# Tuning a minibinder against a prolyl isomerase

The target is a peptidyl-prolyl cis-trans isomerase from Actinomycetes: MATSGTVTFTLAMTGGDVTITGDRAKTPCTLNSFESLAEQKYFDGTKCHRLADSGMFMVQCGDPTGTGRGGPGYQFADELTGTETYPAGTVAMANSGPDTNGSQFFIVYGDTSLAPNYTVFGTVDAASLKVIEKMASEGHDDSWGDGTGKPKNAFEIKSVSSPRP

The starting binder has 78 residues: MSEELREAAKAAVDRYLAAIGRRPGRLTYTFEDLPDDVVAAHVVNEDPDDPEPYTLKLDVERTPDGRIRAFFQPSARR

Here is the predicted structure of the unmutated complex.
């Protein structure tokens, strides 16, 4: 498992490319899992299933079932410093409590206050944020019952690529 | 109705809060029945001694083998 160096993933999404950059020294296991899933085409054709656009500004992705209950059949430990914040551009793992990381992740596109319980494994640049903001612009259907829902615009990950060394 | 799943949701919330080092305050539950033997729960934690009140969102499902699993979602810290 690589434990140093920068890795970049390009998500080819419905509205354009979203580029995630991670630091293997900070979250080696999380980035290894994300890279392995990308290589297996696990994310290809999946839709982001949950959009928050009020109070919390993020899109949650990485569940091929689209239900919020799916994952890759394994879980792994958090990689936290305890000081995490979630400003626009943050990419972090969703979870169901300590050390329950699967495949679901979220991308923060506006200022968001969350407890520091979610492993931050990457960032996206300003161009990527504009893509996400545009796809989020039509809101969601409130289907989660907490002021979040399935995005009204298509939020599909068509493929994930990473530059070869 | 899904009374067993609603009770399981309450137990899952207690375990989740313990796991993240938070004591439950006054928890208010709103439940919704979803297809395929799933109950969704929206939980508001009203703790007068906790300066950061928050909400939780989870689904609880009965698997085909009869086990009950809970799935929490990232929720805003108020």
């Amino acid at each position: 498992m690589a434990t140093s160096g920068t890795v970049t993933f390009t998500l080819a999404m419905t509205g354009g490319d979203v580029t995630i950059t991670g630091d293997r020294a900070k979250t080696p296991c999380t980035l290894n899992s994300f890279e392995s899933l990308a290589e297996q085409k696990y994310f290809d054709g999946t839709k982001c299933h949950r959009l928050a656009d009020s109070g919390m500004f993020m899109v949650q992705c990485g569940d091929p079932t689209g239900t919020g209950r799916g994952g890759p059949g394994y879980q792994f430990a958090d990689e936290l410093t305890g000081t995490e914040t979630y400003p626009a551009g943050t990419v972090a793992m969703a979870n169901s409590g300590p050390d329950t990381n699967g495949s679901q992740f979220f991308i923060v596109y506006g200022d968001t206050s969350l407890a520091p319980n979610y492993t931050v494994f990457g960032t996206v640049d300003a161009a990527s944020l504009k893509v996400i903001e545009k796809m989020a612009s039509e809101g969601h259907d409130d289907s989660w019952g907490d002021g979040t829902g399935k995005p009204k615009n298509a939020f599909e990950i068509k493929s994930v690529s990473s530059p070869r060394p | 109705m899904s009374e067993e799943l609603r009770e399981a949701a309450k137990a899952a919330v207690d375990r989740y809060l313990a796991a993240i080092g938070r004591r439950p305050g006054r928890l208010t539950y709103t439940f919704e029945d979803l297809p395929d033997d799933v109950v969704a729960a929206h939980v508001v934690n009203e703790d007068p001694d906790d300066p950061e009140p928050y909400t939780l969102k989870l689904d609880v499902e009965r698997t085909p083998d009869g086990r009950i699993r809970a799935f929490f979602q990232p929720s805003a810290r108020r």

The target site is mostly loops, around strand residues R50, Q60 and F106. It offers a hydrophobic patch (A94, F106, Y118), a positive charge at R69, and loop surfaces around S96 and W144. The binder meets it with its first helix, its sheet and its C-terminal loop.

Nothing here is measured: all structures and effects on binding are computed predictions. Each step mutates the incumbent, the best design so far. Residues belong to the binder unless marked as the target's.

## Step 1

Problem: What does I20->T + A70->E do, in helix 1 and strand 4?

Solution: The pair is predicted to strengthen binding and becomes the incumbent. T20 rests against target P98, as isoleucine did. Position 70, which only grazed target S96, now hydrogen-bonds to it through its backbone, so any gain there may reflect backbone placement more than charge.

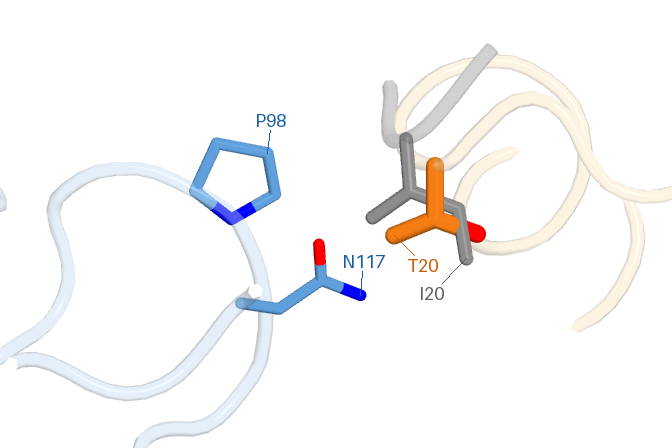
I20->T near target P98 and N117, with the old side chain gray, the new one orange and target residues blue. Each close-up shows one of several predicted models, with close polar atoms joined by dashes; the text follows the consensus of the predictions, so the two can differ.

## Step 2

Problem: How does L34->F + F71->R + R77->G fare?

Solution: It is predicted to bind far worse, with no reliable placement. Arginine at 71 would face target R69, a like charge, while glycine removes a loop side chain lying against target S113 and L114. L34, in strand 1, only brushed the target.

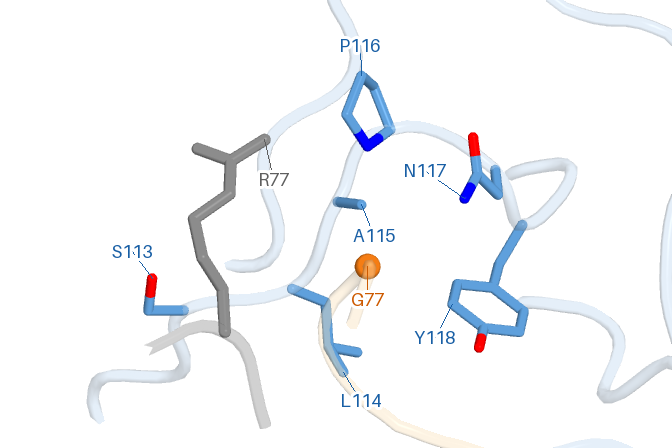
R77->G overlaid on the earlier pose, near target S113 and L114.

## Step 3

Problem: What follows from H42->R + D59->S + F72->Q, across strands 2 to 4?

Solution: These mutations are expected to reduce affinity sharply, and the docking becomes uncertain. Serine cannot keep D59's salt bridge to target R69. The rings lying against target D146 (H42) and S96 (F72) also go, so the blame may be shared.

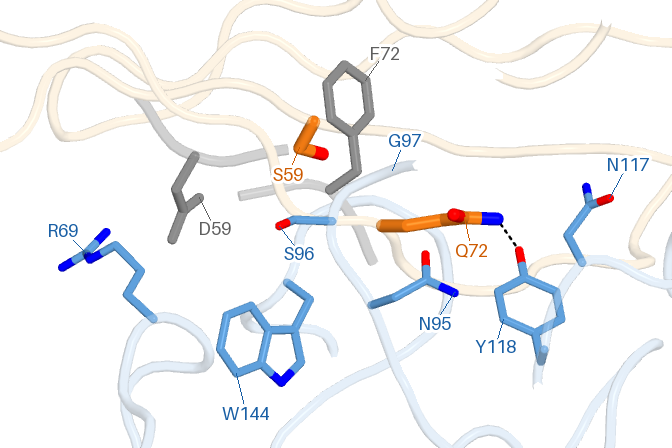
F72->Q and D59->S with target R69, S96 and W144.

## Step 4

Problem: What about F72->L + P74->D, where strand 4 runs into the last loop?

Solution: The variant is predicted to bind much worse and finds no convincing orientation. In the incumbent, P74 nestles against target A94, F106 and Y118, its backbone hydrogen-bonded to target R50. Burying a charged aspartate there is probably costly.

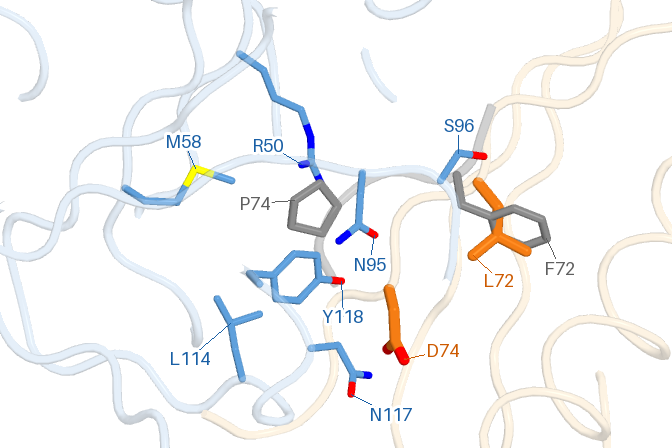
P74->D and F72->L overlaid on the earlier pose, near target R50, S96 and Y118.

## Step 5

Problem: Does exchanging side chains, F71->Q + Q73->F, matter?

Solution: The swap is predicted to impair binding severely, leaving the new contacts unknown. Loop residue Q73 hydrogen-bonds to target Q60 and the backbone of target G68. Phenylalanine's side chain can make neither bond, a plausible cause.

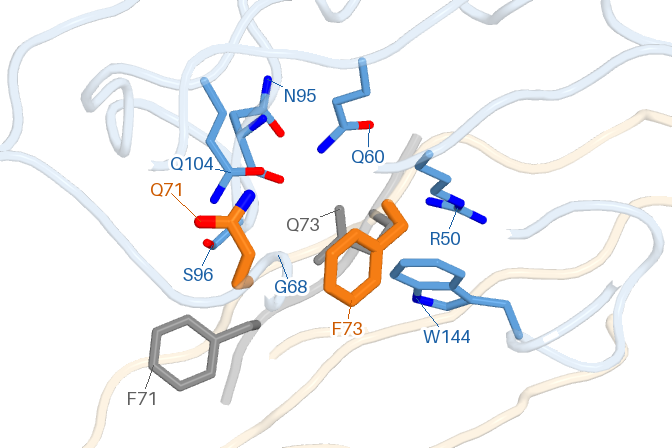
Q73->F and F71->Q with target Q60, G68 and W144.

## Step 6

Problem: Where does R22->I + F72->S + P74->W lead?

Solution: It is expected to reduce affinity greatly, and no dependable complex emerges. Tryptophan is hydrophobic but may be too big for proline's place, and serine gives up F72's ring against target S96. Loop residue R22 only skimmed target A115.

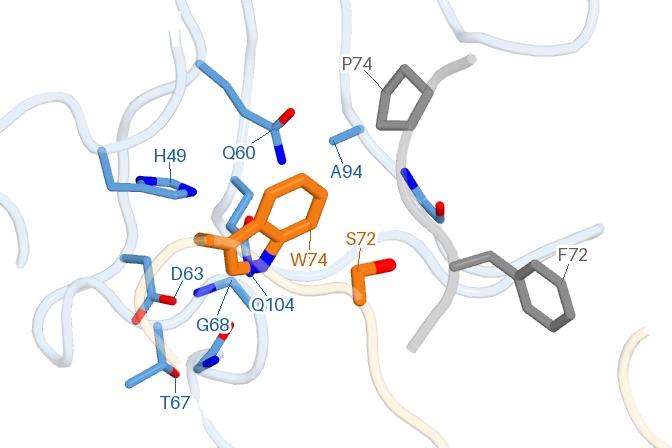
P74->W and F72->S overlaid on the earlier pose, near target Q60, A94 and N95.

## Step 7

Problem: What happens with H42->R + A76->L?

Solution: This pair is predicted to weaken binding greatly, with the pose unresolved. H42 hydrogen-bonds to the backbone of target G145, a geometry the longer arginine may not match. Loop residue A76 lightly touches target M56 and L114, where leucine may need more room.

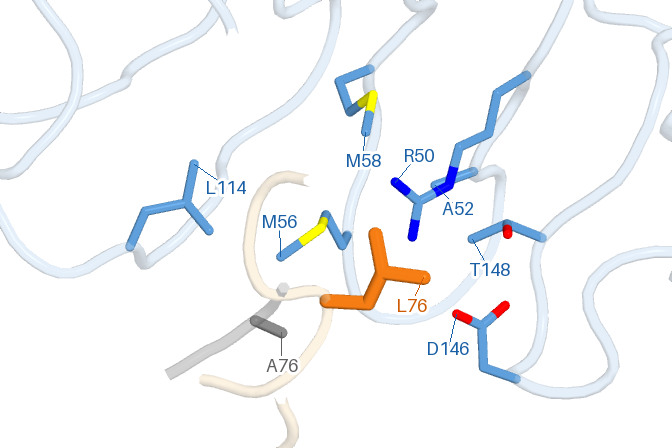
A76->L with target M56, M58 and L114.

## Step 8

Problem: How does Y16->M + E61->V + F71->W compare?

Solution: It is predicted to bind far worse and cannot be placed with confidence. Valine forfeits strand 3's salt bridge from E61 to target R69, and methionine replaces a helix 1 ring resting on target S96 and G97. The larger ring at 71 cannot be judged separately.

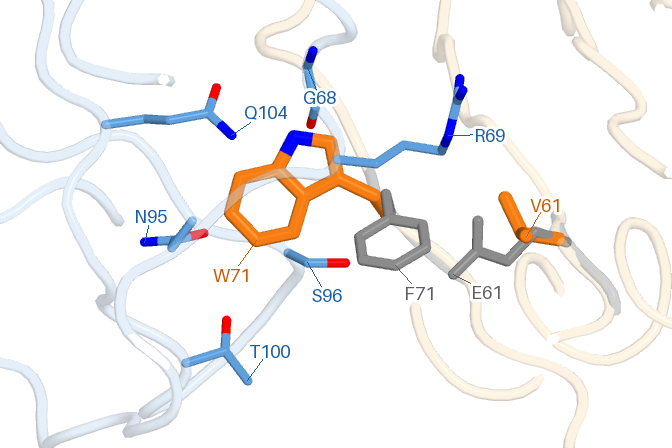
F71->W and E61->V overlaid on the earlier pose, near target R69 and S96.

## Step 9

Problem: What is the effect of R22->I + E61->M?

Solution: The mutations are predicted to impair binding heavily, leaving no trustworthy pose. Since R22 hardly meets the target, the likelier cause is that neutral methionine cannot pair with target R69 as E61 does.

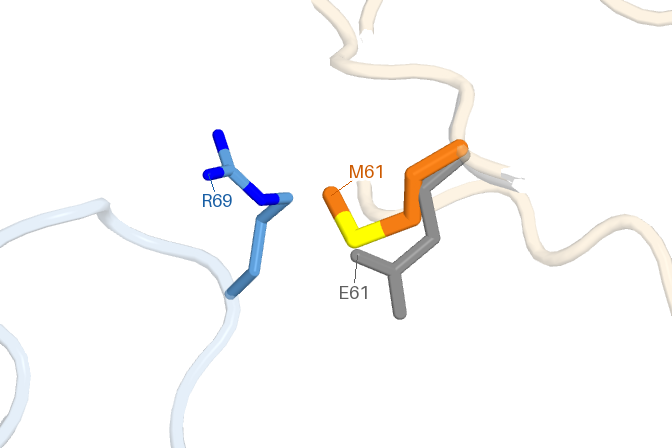
E61->M overlaid on the earlier pose, beside target R69.

## Step 10

Problem: What do two isoleucines in the sheet, D59->I + F71->I, bring?

Solution: They are expected to reduce affinity steeply, and the binding mode is unclear. Both original residues lie against target R69. Isoleucine suits a strand, but cannot offer the countercharge that D59 supplies.

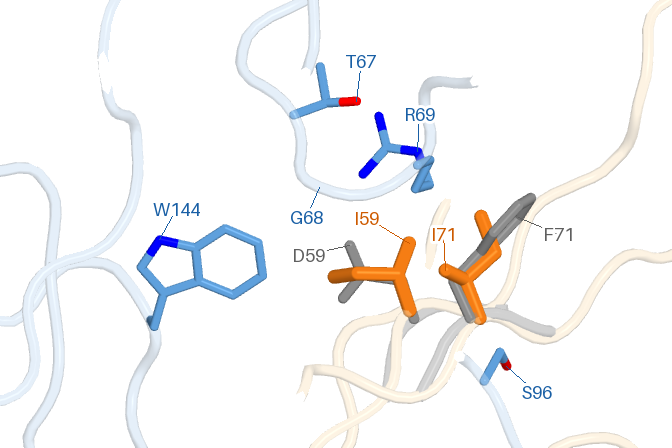
F71->I and D59->I overlaid on the earlier pose, near target G68 and R69.

## Step 11

Problem: How does A19->K + A76->L play out?

Solution: The design is predicted to bind much worse. L76 reaches target M56, M58, A94, F106 and Y118, and the binder shifts. H42 and T55 gain contact with target W144, but position 19 leaves target P98, Y16 leaves target G97, and V38 leaves target R69. Leucine may be competing for P74's patch, adding local contact at the expense of the overall fit.

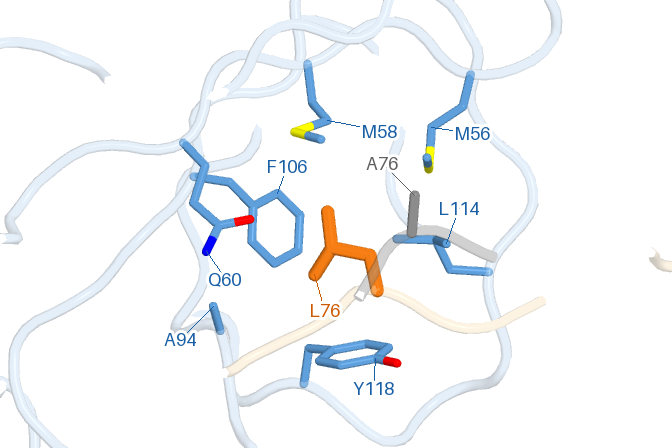
A76->L near target M56, F106 and Y118, with the old binder overlaid on the new pose.

## Step 12

Problem: What comes of F72->R + Q73->T?

Solution: Together they are predicted to weaken binding severely, with no settled pose. Threonine is polar but probably too short to bridge target Q60 and G68, while arginine replaces the ring beside target S96 with a flexible charge.

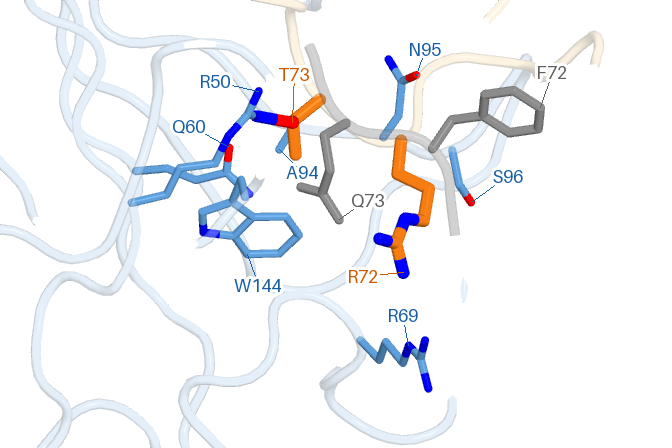
Q73->T and F72->R with target Q60, S96 and W144.

## Step 13

Problem: And E32->R + F71->T + R77->K?

Solution: This trio is expected to enhance affinity and is carried forward. In strand 1, where glutamate made no lasting contact, R32 hydrogen-bonds to the backbone of target S143 and W144; arginine's long reach and donor groups suit exposed carbonyls. T71 still touches target R69, so that contact needs no ring. K77 keeps the backbone bond to target S113 but loses its packing. The hydrogen bonds from H42 and E70 also go. R32 may drive the gain, though it is not tested alone.

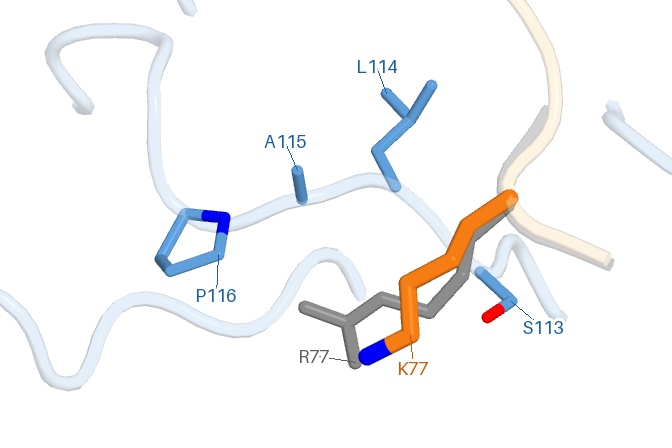
R77->K with target S113 and L114.

## Step 14

Problem: What does V38->A + E61->A + Q73->F change?

Solution: The variant is predicted to bind far worse, and its placement is unreliable. The alanines trim two partners of target R69, one hydrophobic and one acidic, while phenylalanine again removes Q73's hydrogen-bonding amide.

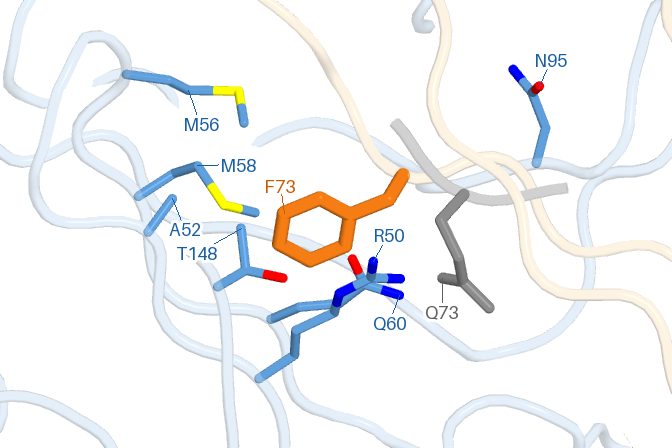
Q73->F with target R50, M58 and Q60.

## Step 15

Problem: How does the design respond to F72->I + S75->A?

Solution: The pair is predicted to impair binding greatly. Yet I72 retains the backbone bond and packing with target S96, and loop position 75 still only grazes the target. R32 loses its bond to target W144, but the contacts do not explain so large a drop.

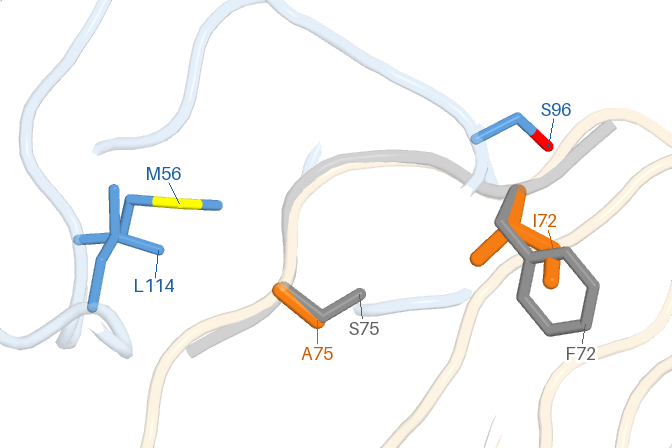
F72->I and S75->A with target M56, S96 and L114.

## Step 16

Problem: What about P74->L + S75->K in the last loop?

Solution: These are expected to reduce affinity sharply, with no credible docking. Leucine preserves hydrophobicity but not proline's compact, backbone-restraining ring. Lysine also brings a charge near target M56 and L114, so either could be responsible.

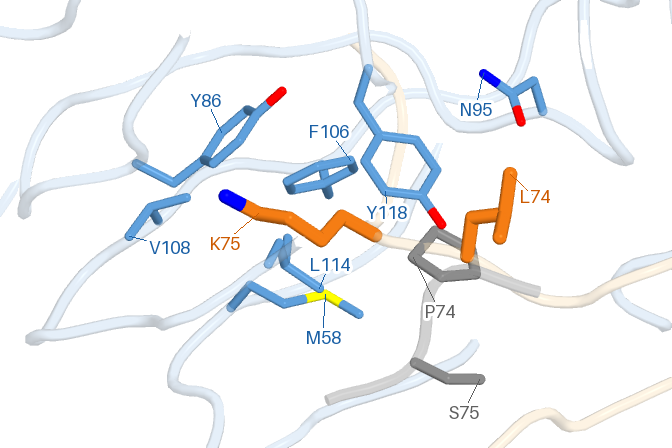
P74->L and S75->K overlaid on the earlier pose, near target F106, L114 and Y118.

## Step 17

Problem: Where does K57->V + T71->W, in strands 3 and 4, leave things?

Solution: It is predicted to weaken binding. V57 still touches target D146 but loses lysine's packing and hydrogen bond with target W144, presumably for lack of reach and a donor. W71 stays against target R69. Elsewhere, R32's bond to target W144 and T20's contact with target P98 disappear.

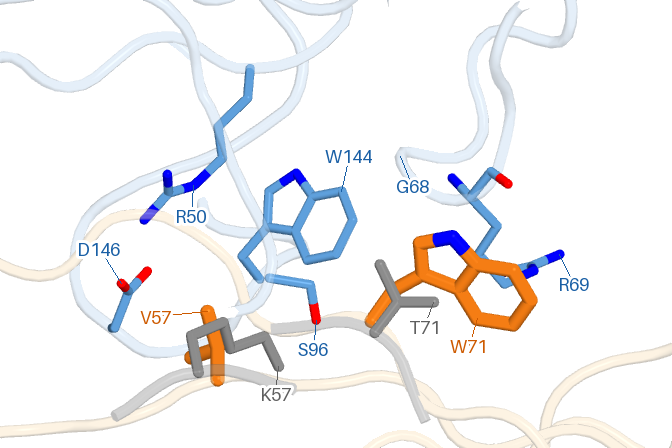
K57->V and T71->W with target R69, W144 and D146.

## Step 18

Problem: What results from P53->K + K57->R?

Solution: The pair is predicted to improve binding and becomes the incumbent. R57 keeps lysine's contacts with target W144 and D146, and H42 regains its bond to target G145. Loop position 53 makes no stable contact before or after, so arginine is the likelier contributor, although the two are not separated.

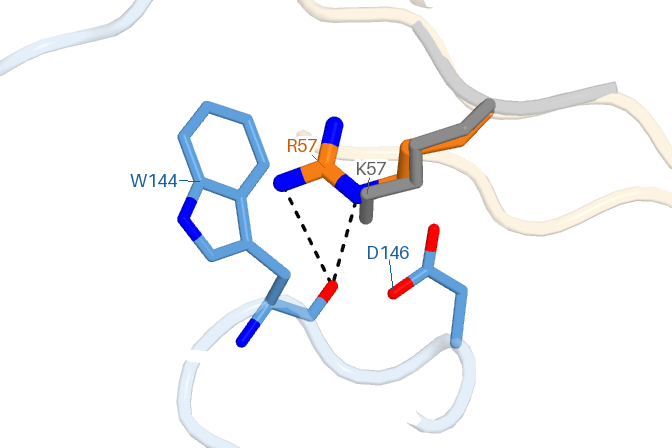
K57->R with target W144 and D146.

## What this target wants

The best design combines steps 1, 13 and 18 and is predicted to bind far better than the start: MSEELREAAKAAVDRYLAATGRRPGRLTYTFRDLPDDVVAAHVVNEDPDDPEKYTLRLDVERTPDGRIRETFQPSAKR

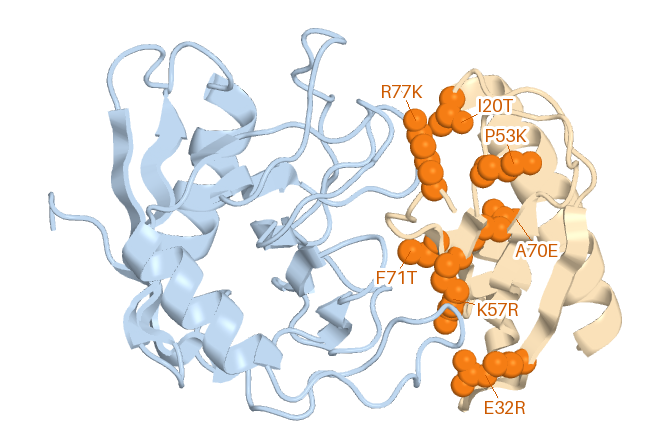
The final complex, with the target pale blue, the binder pale orange and mutated side chains as orange spheres.

The predictions favor keeping the binder's F72, Q73 and P74: an aromatic residue against target S96, an amide bridging target Q60 and G68, and a proline on the hydrophobic patch. Nearby, a small A76 meets target M56, while Y16 and A19 cover target S96 to P98.

Around target R69, they favor two acids, D59 and E61, with V38 alongside and threonine sufficient at 71. For the target's S143 to D146 loop, they favor side chains that can donate hydrogen bonds to backbone: R32, H42 and R57.

They disfavor removing those acids, replacing any of residues 72 to 74, putting leucine at 76 or shortening 57 to valine. Because every step changes several residues, each of these preferences remains an inference.